Researcher: The target is the antibiotic biosynthesis monooxygenase from Granulicella mallensis: MIPLALVALVATTFGFNAATRAQDAPAASGAQGQVQSTGKNSAQEGNSMEAIGLLVLLEVRPGKEADAEAFLKSAQPLALNENGTLKWYAIKLGPGKFGIFDTFANEAGRNAHLTGEIAKALGARANELFATPPQIEKVEILASTPLKK

The starting design is a 94-residue minibinder: DPDYLKYKLSAVIEEDNSIDAILTIWDTKKGKMYFVPIDVDKDGEAEQDVIDNDGENYGKGVDGDDLDEELDENIKKIIKKFIKELKKLVKKLR

Computed backbone of the complex, before any changes:
């Protein structure tokens, strides 16, 4: 059973950027997995659910949109090598606004991603590409569907 | 706050009124970025970690304690200020 969480961004007087996000989807753990997890019920043969995620929002310097897009695309092989990262999406939200959305089974996978090769590459290119610090939001995954054929 | 330091905070309020947050600090003079997870439990006790963009750790601790001496003093002040504000928020939610 996945616990419910309220999601909030907290703003301070120095640039207080916060919102409360309500999450009220009850979760019945469904064994949809084809990879067995033995940490819960010995009879189950499924992979862990996508329980949590990160939403990363990126504001790009004027004139750097093509470079930022190319950088995000180049990170795909690094994401594939992260065993704890279940899904990974590089996204474009509008002119000069990009992001990453990714999912994990647990905190260990999310923490490994935060200190992994993509995070290192993001930090190394930040002065060149970004106008502001990345905004990193921890999220709870309320629902998802498998990829359709 | 110094103009060479930029930052953003994102936080989640859990069902038990605990808070799970990430503070991102960009030191534009050094060209370094710091990721600062901050977890405040329902009793108002805060734990933090500080990791730079190279994966180096600058202090896992409680209430802003045990921060590495090499860390910029202004960055330490920003971290402690956000921890204080998040602890206040948890107490108001109780």
């Amino acid at each position: 059973m996945i616990p419910l969480a309220l999601v909030a961004l907290v703003a301070t007087t120095f640039g207080f950027n916060a919102a409360t996000r309500a999450q009220d989807a009850p979760a019945a753990s469904g064994a949809q997995g084809q990879v067995q997890s033995t940490g819960k019920n010995s009879a189950q043969e499924g992979n862990s659910m996508e329980a949590i995620g990160l939403l990363v929002l990126l504001e790009v310097r004027p004139g750097k949109e093509a470079d930022a897009e190319a950088f995000l695309k180049s990170a795909q092989p690094l994401a594939l090598n992260e065993n704890g990262t279940l899904k990974w999406y590089a996204i474009k939200l509008g002119p000069g606004k990009f992001g990453i959305f990714d999912t994990f089974a647990n905190e260990a996978g999310r923490n490994a991603h935060l200190t992994g090769e993509i995070a290192k590459a993001l930090g190394a290119r930040a002065n060149e590409l970004f106008a502001t610090p990345p905004q990193i939001e921890k999220v709870e995954i309320l629902a998802s569907t498998p990829l359709k054929k | 706050d110094p103009d060479y330091l930029k930052y953003k905070l994102s936080a989640v309020i859990e069902e038990d009124n605990s808070i799970d947050a990430i503070l991102t600090i960009w030191d534009t003079k050094k060209g370094k970025m710091y990721f600062v997870p901050i977890d405040v439990d329902k009793d108002g006790e805060a734990e933090q970690d500080v990791i730079d963009n190279d994966g180096e750790n600058y202090g896992k601790g409680v209430d802003g304690d045990d921060l590495d001496e090499e860390l910029d003093e202004n960055i330490k002040k920003i971290i402690k200020k956000f921890i204080k504000e998040l602890k206040k928020l948890v107490k108001k939610l109780r």

How does it sit?

Modeller: It lays its sheet against the target's 130s loop, the following strand and nearby helices. Binder W26 nestles among target A126, N127 and F130 through P133, while binder I22 and F35 meet I136. Binder K8 forms a salt bridge with target E59, and binder D20 with R110 and K138. Every structure and outcome here is computed, with nothing measured in a laboratory. At each step, a variant is compared with the reference, the best design so far.

Researcher: Is V12M+K81N+E85Q expected to increase affinity for the target?

Modeller: No change is expected, so the starting design remains the reference. Binder V12 rests on target K138, whereas the longer methionine only grazes it and A19. On the binder's helix, N81 makes no lasting contact and Q85 just brushes target L6.

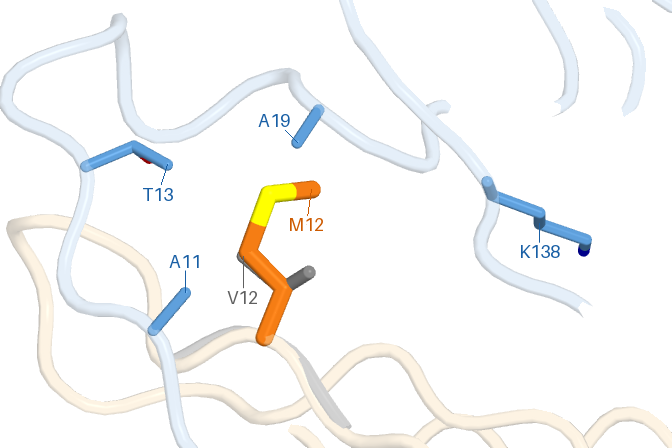
V12M near target A19 and K138, with the old binder overlaid on the new pose; close-ups show old side chains gray, new ones orange and target residues blue. Dashes in these pictures mark polar contacts in a single prediction; the text follows the consensus of the predictions, so the two can differ.

Researcher: Does E15I+F35L+D54S disrupt association?

Modeller: Yes, disruption is predicted, and no reliable pose emerges. Binder E15 and D54 are loop residues with little or no target contact, while F35 lies against target I136. Losing that broad aromatic surface may matter, but the substitutions cannot be separated.

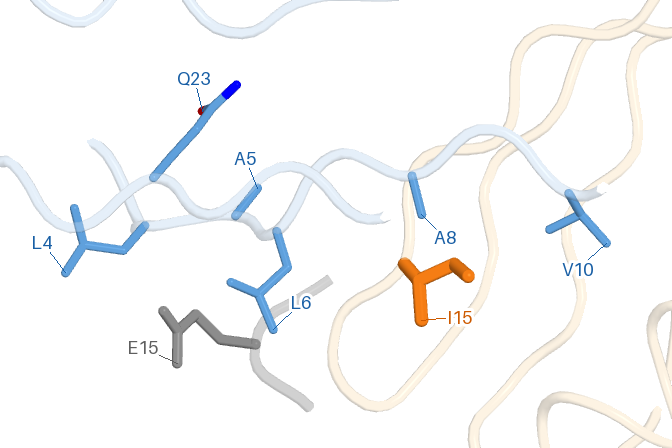
E15I, overlaid on the earlier pose, with target L6, V10 and Q23.

Researcher: Is K6M+G31N a gain or a loss for binding?

Modeller: A predicted gain, and it becomes the reference. Methionine on the binder's first strand covers target T132 as well as P133. On the third strand, glycine hardly reaches target N127, but asparagine sits against it and hydrogen-bonds to its side chain and backbone. Either substitution could contribute.

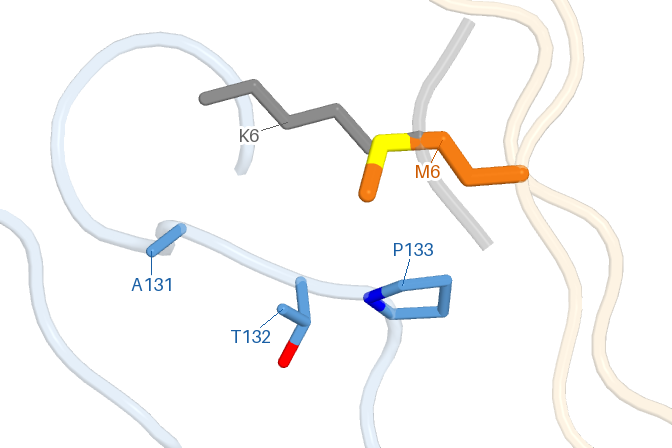
K6M with target A131, T132 and P133.

Researcher: Does A11I+E14T+T24F make a weaker binder?

Modeller: Yes, far weaker by prediction, with no trustworthy pose. Binder A11 and E14 have no regular target contact, but T24 lies close to target P133, P134 and I136. A phenyl ring may be too bulky there, though that is an inference.

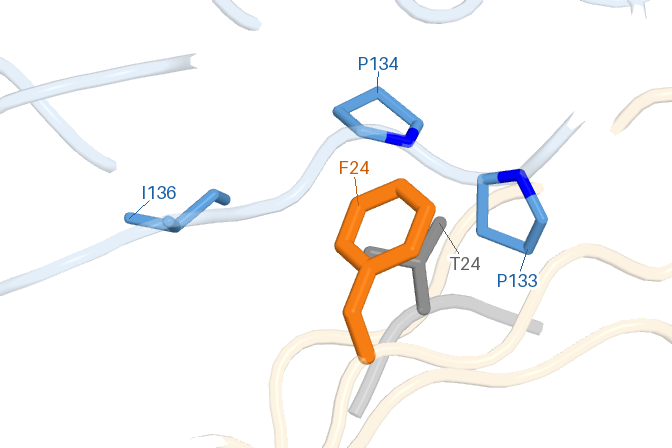
T24F with target P133, P134 and I136.

Researcher: Should E15M+N31I raise the affinity?

Modeller: No, a decrease is expected. Binder position 15 has no stable contact either way. Isoleucine at 31 leans on target A124 and N127, but its side chain cannot hydrogen-bond, and binder N53 leaves target G123. This suggests that nonpolar contact is a poor replacement for the amide's bonds.

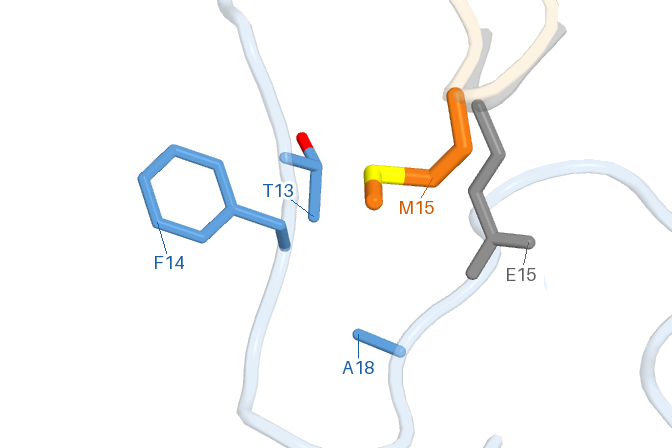
E15M near target T13, F14 and A18, with the old binder overlaid on the new pose.

Researcher: Does W26I+M33V interfere with association?

Modeller: Yes, the prediction is poorer association. Isoleucine keeps target A126, N127 and P133, but loses tryptophan's reach to F130 and T132 and its hydrogen bond to N127. Valine at binder position 33 meets target G123 instead of P134. Binder T24 and T28 gain contacts, apparently too little to compensate.

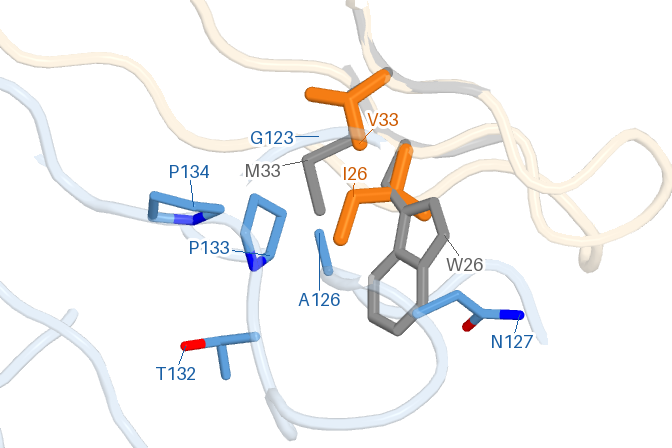
W26I and M33V with target G123, N127, P133 and P134, the old binder overlaid on the new pose.

Researcher: Is L9G+N31A+F35Y a gain or a loss?

Modeller: A loss, as modelled. Binder G9 makes a backbone hydrogen bond to target Q135, S10 bonds to target I136, and Y35 keeps phenylalanine's contact with I136. However, alanine at 31 gives up the bonds to target N127, and glycine may loosen the binder's strand.

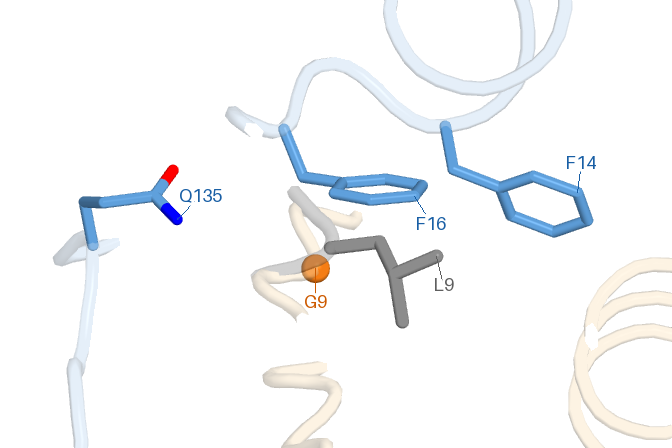
L9G with target F14, F16 and Q135.

Researcher: Does D20W+N31L weaken binding?

Modeller: Yes, a large weakening is predicted, leaving no dependable pose. Tryptophan removes the carboxylate that pairs with target K138, and leucine removes the amide that bonds to target N127. Both put hydrophobic groups against polar partners, a plausible cause.

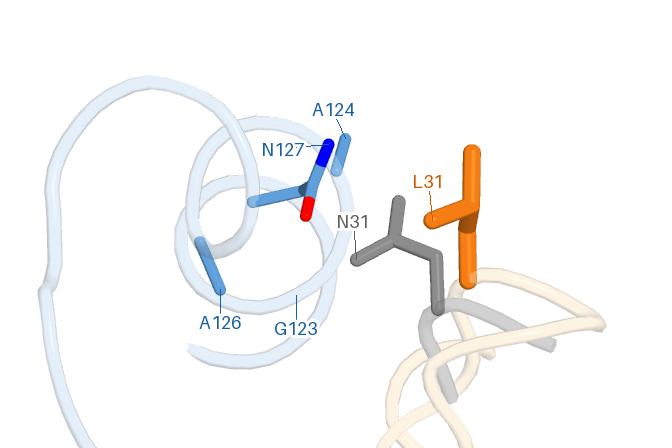
N31L with target G123, A124, A126 and N127.

Researcher: Is E14K+E15D+D20E expected to improve affinity?

Modeller: Yes, an increase is expected, and these substitutions join the reference. Reversing the charge at binder position 14 creates a salt bridge with target E140, the likeliest benefit. Binder D15 makes no lasting contact, and E20 stays against target K138, though without the salt bridge in this pose. Binder T24 also gains a bond to the backbone of target P134.

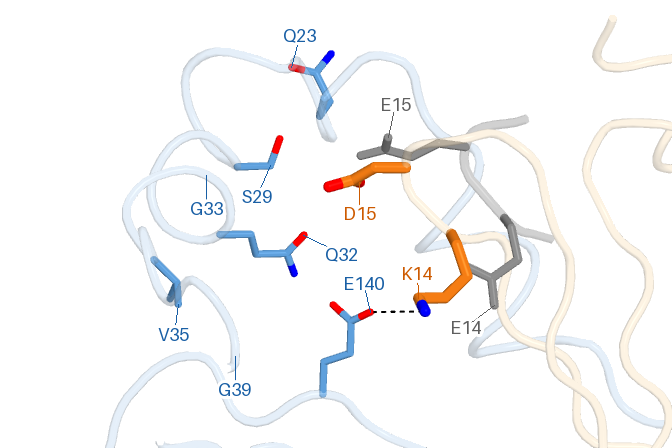
E15D and E14K with target Q23, S29 and E140.

Researcher: Does I13V+M33R+D54E disrupt association?

Modeller: Yes, severely, in the prediction. Arginine at binder position 33 trades target P134 for G123 and A126, and binder W26 slips off A126 and F130. A long charged side chain may unsettle this largely nonpolar patch. Binder V13 has no persistent contact, and E54, like the aspartate, only skims target K120.

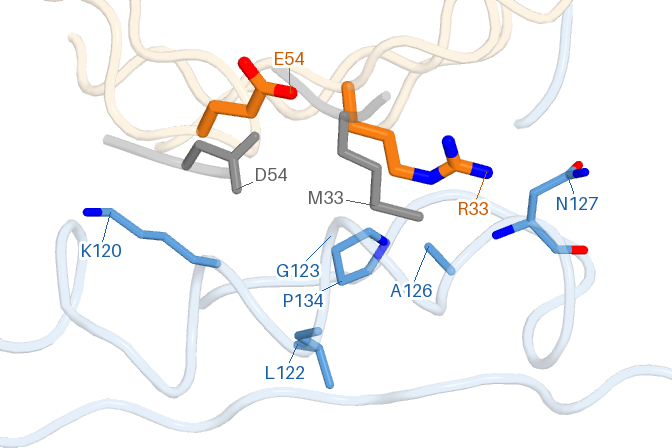
M33R and D54E with target K120, G123, A126 and P134.

Researcher: Does A11P+V12L come out as a gain or a loss?

Modeller: A computed gain, so both are carried forward. Proline gives up alanine's faint contacts with target G15 and F16, while leucine brushes E140 as well as K138. The pose moves, but such light contacts don't explain the improvement.

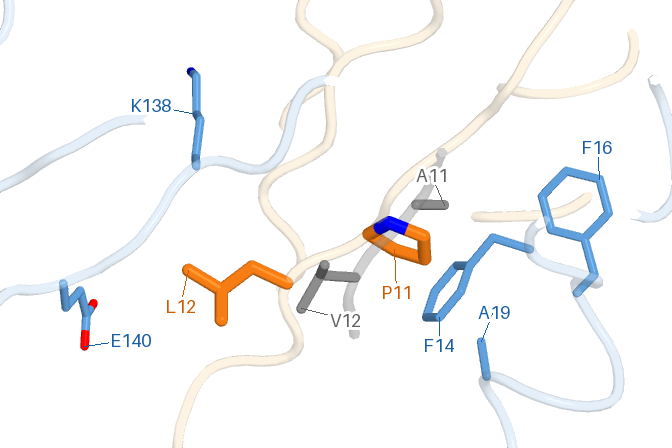
V12L and A11P with target F16, K138 and E140.

Researcher: Is D1E+K8V+D39Y a weaker binder?

Modeller: Yes, it is predicted to be much weaker. Valine at binder position 8 lies against target P133 and Q135, but loses lysine's salt bridge with E59 and hydrogen bond to T132. Tyrosine at 39 removes an acid near target K138 and finds no stable partner. Binder E1 merely grazes target L6. Either lost charge could matter.

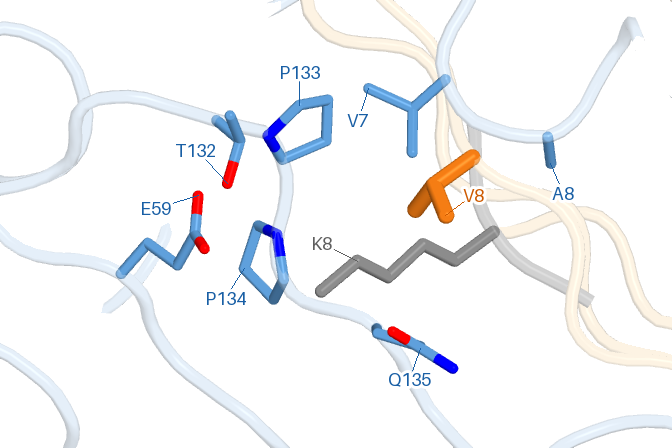
K8V with target E59, T132, P133 and Q135.

Researcher: Should D1E+M6K+P37L increase affinity?

Modeller: Yes, a rise is expected, making this the reference. Binder E1 has no lasting contact, and the restored K6 keeps only target P133, so methionine is not essential there. Binder L37 lightly touches target N111 and L114, and may suit a strand better than proline. As the pose adjusts, binder S10, L12 and W26 gain contacts, while T24 loses its hold on target P133 and P134, and K8 its bridge to E59.

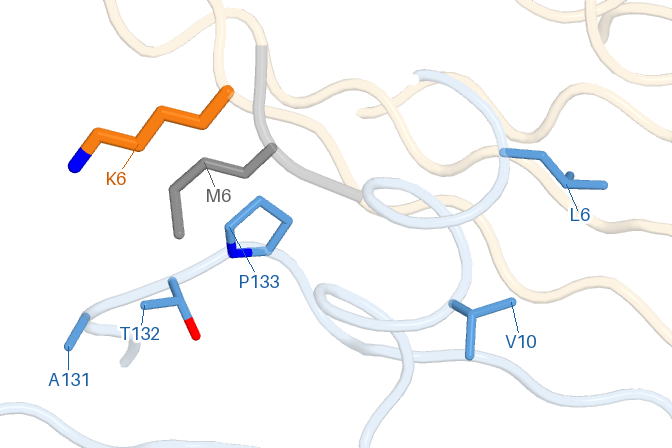
M6K with target A131, T132 and P133.

Researcher: Does K14G+W26F+D54E impair association?

Modeller: Yes, strong disruption is predicted. Glycine loses the salt bridge with target E140. Phenylalanine is aromatic, but smaller than tryptophan and without its ring NH, and like isoleucine it loses target F130, T132 and the hydrogen bond to N127. Binder E54 stays marginal at target K120, though it again accompanies a large predicted drop.

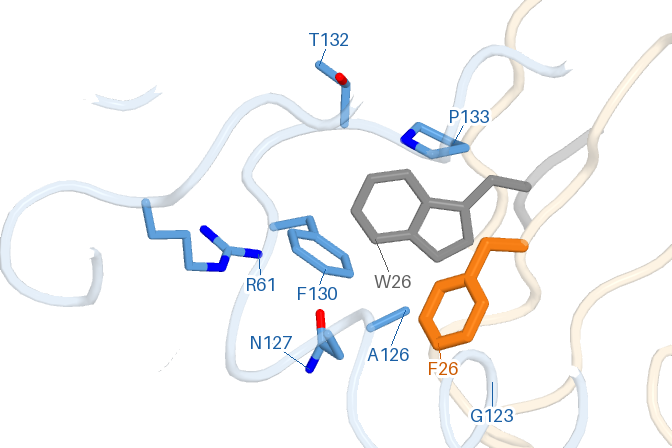
W26F with target A126, N127, F130 and P133.

Researcher: Is K8V+K42E+F82G a gain or a loss?

Modeller: A gain, by prediction, and it becomes the reference. Binder V8 keeps contact with target P133 and Q135 but drops lysine's hydrogen bonds, G82 loses phenylalanine's contact with target L9, and E42 has no regular partner. These contacts don't account for the result. K8V's earlier showing may reflect its companion D39Y, or the E59 bridge, which this time is already absent.

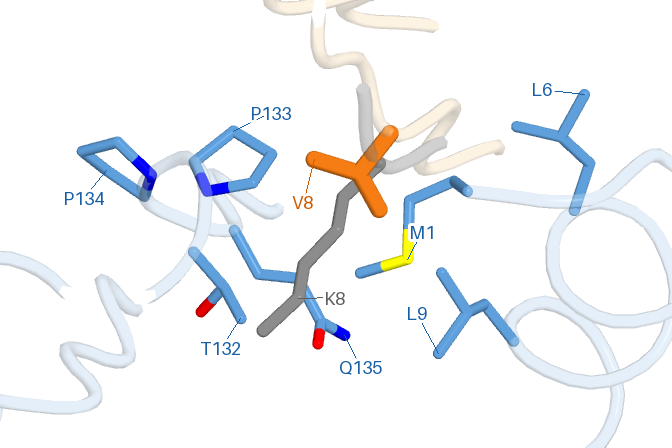
K8V with target T132, P133 and Q135.

Researcher: Does E20P+M33V+L37M make the binder weaker?

Modeller: Yes, far weaker as modelled, with no credible pose. Proline removes binder E20's salt bridges with target R110 and K138 and may distort the second strand. Valine shortens a side chain that spans target L122 and P134, while position 37 has only light contacts to lose.

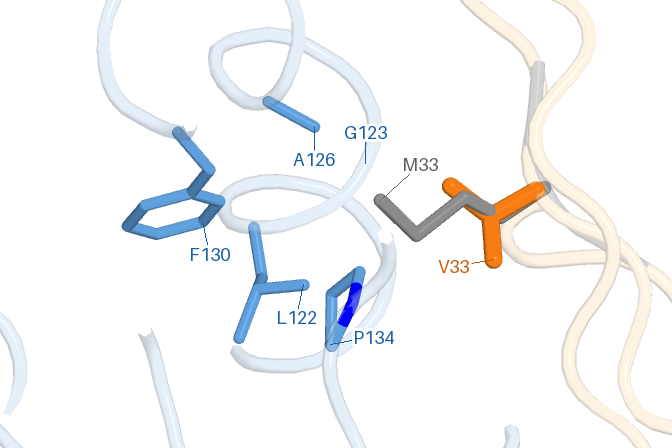
M33V with target L122, G123 and P134.

Researcher: Which design is best overall?

Modeller: The one produced by K8V+K42E+F82G, which has a confidently modelled interface and is predicted to bind far better than the start. It carries D1E+K8V+A11P+V12L+E14K+E15D+D20E+G31N+P37L+K42E+F82G, with lysine back at position 6.

Its sequence is: EPDYLKYVLSPLIKDDNSIEAILTIWDTKKNKMYFVLIDVDEDGEAEQDVIDNDGENYGKGVDGDDLDEELDENIKKIIKKGIKELKKLVKKLR

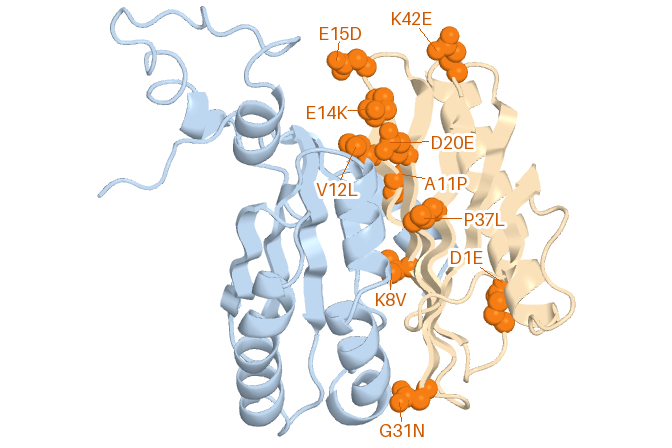
The final complex, with the target pale blue, the binder pale orange and side chains that differ from the start as orange spheres.

Researcher: What does this target want from a binder?

Modeller: The predictions favor a sheet that combines nonpolar packing with well-placed polar groups. Around target N127, they favor tryptophan at binder position 26, which both covers the adjoining loop and donates a hydrogen bond, and asparagine at 31, whose amide bonds to the target backbone. Binder M33 supplies flexible hydrophobic reach to target L122 and P134, and I22 and F35 cover target I136. Further along, charges should complement the target: an acid at binder position 20 for R110 and K138, and lysine at 14 for E140.

The predictions disfavor variants with a smaller residue at 26, a nonpolar one at 31, valine or arginine at 33, a bulky ring at 24, or tryptophan or proline at 20. Since every substitution comes with others, these preferences remain inferences.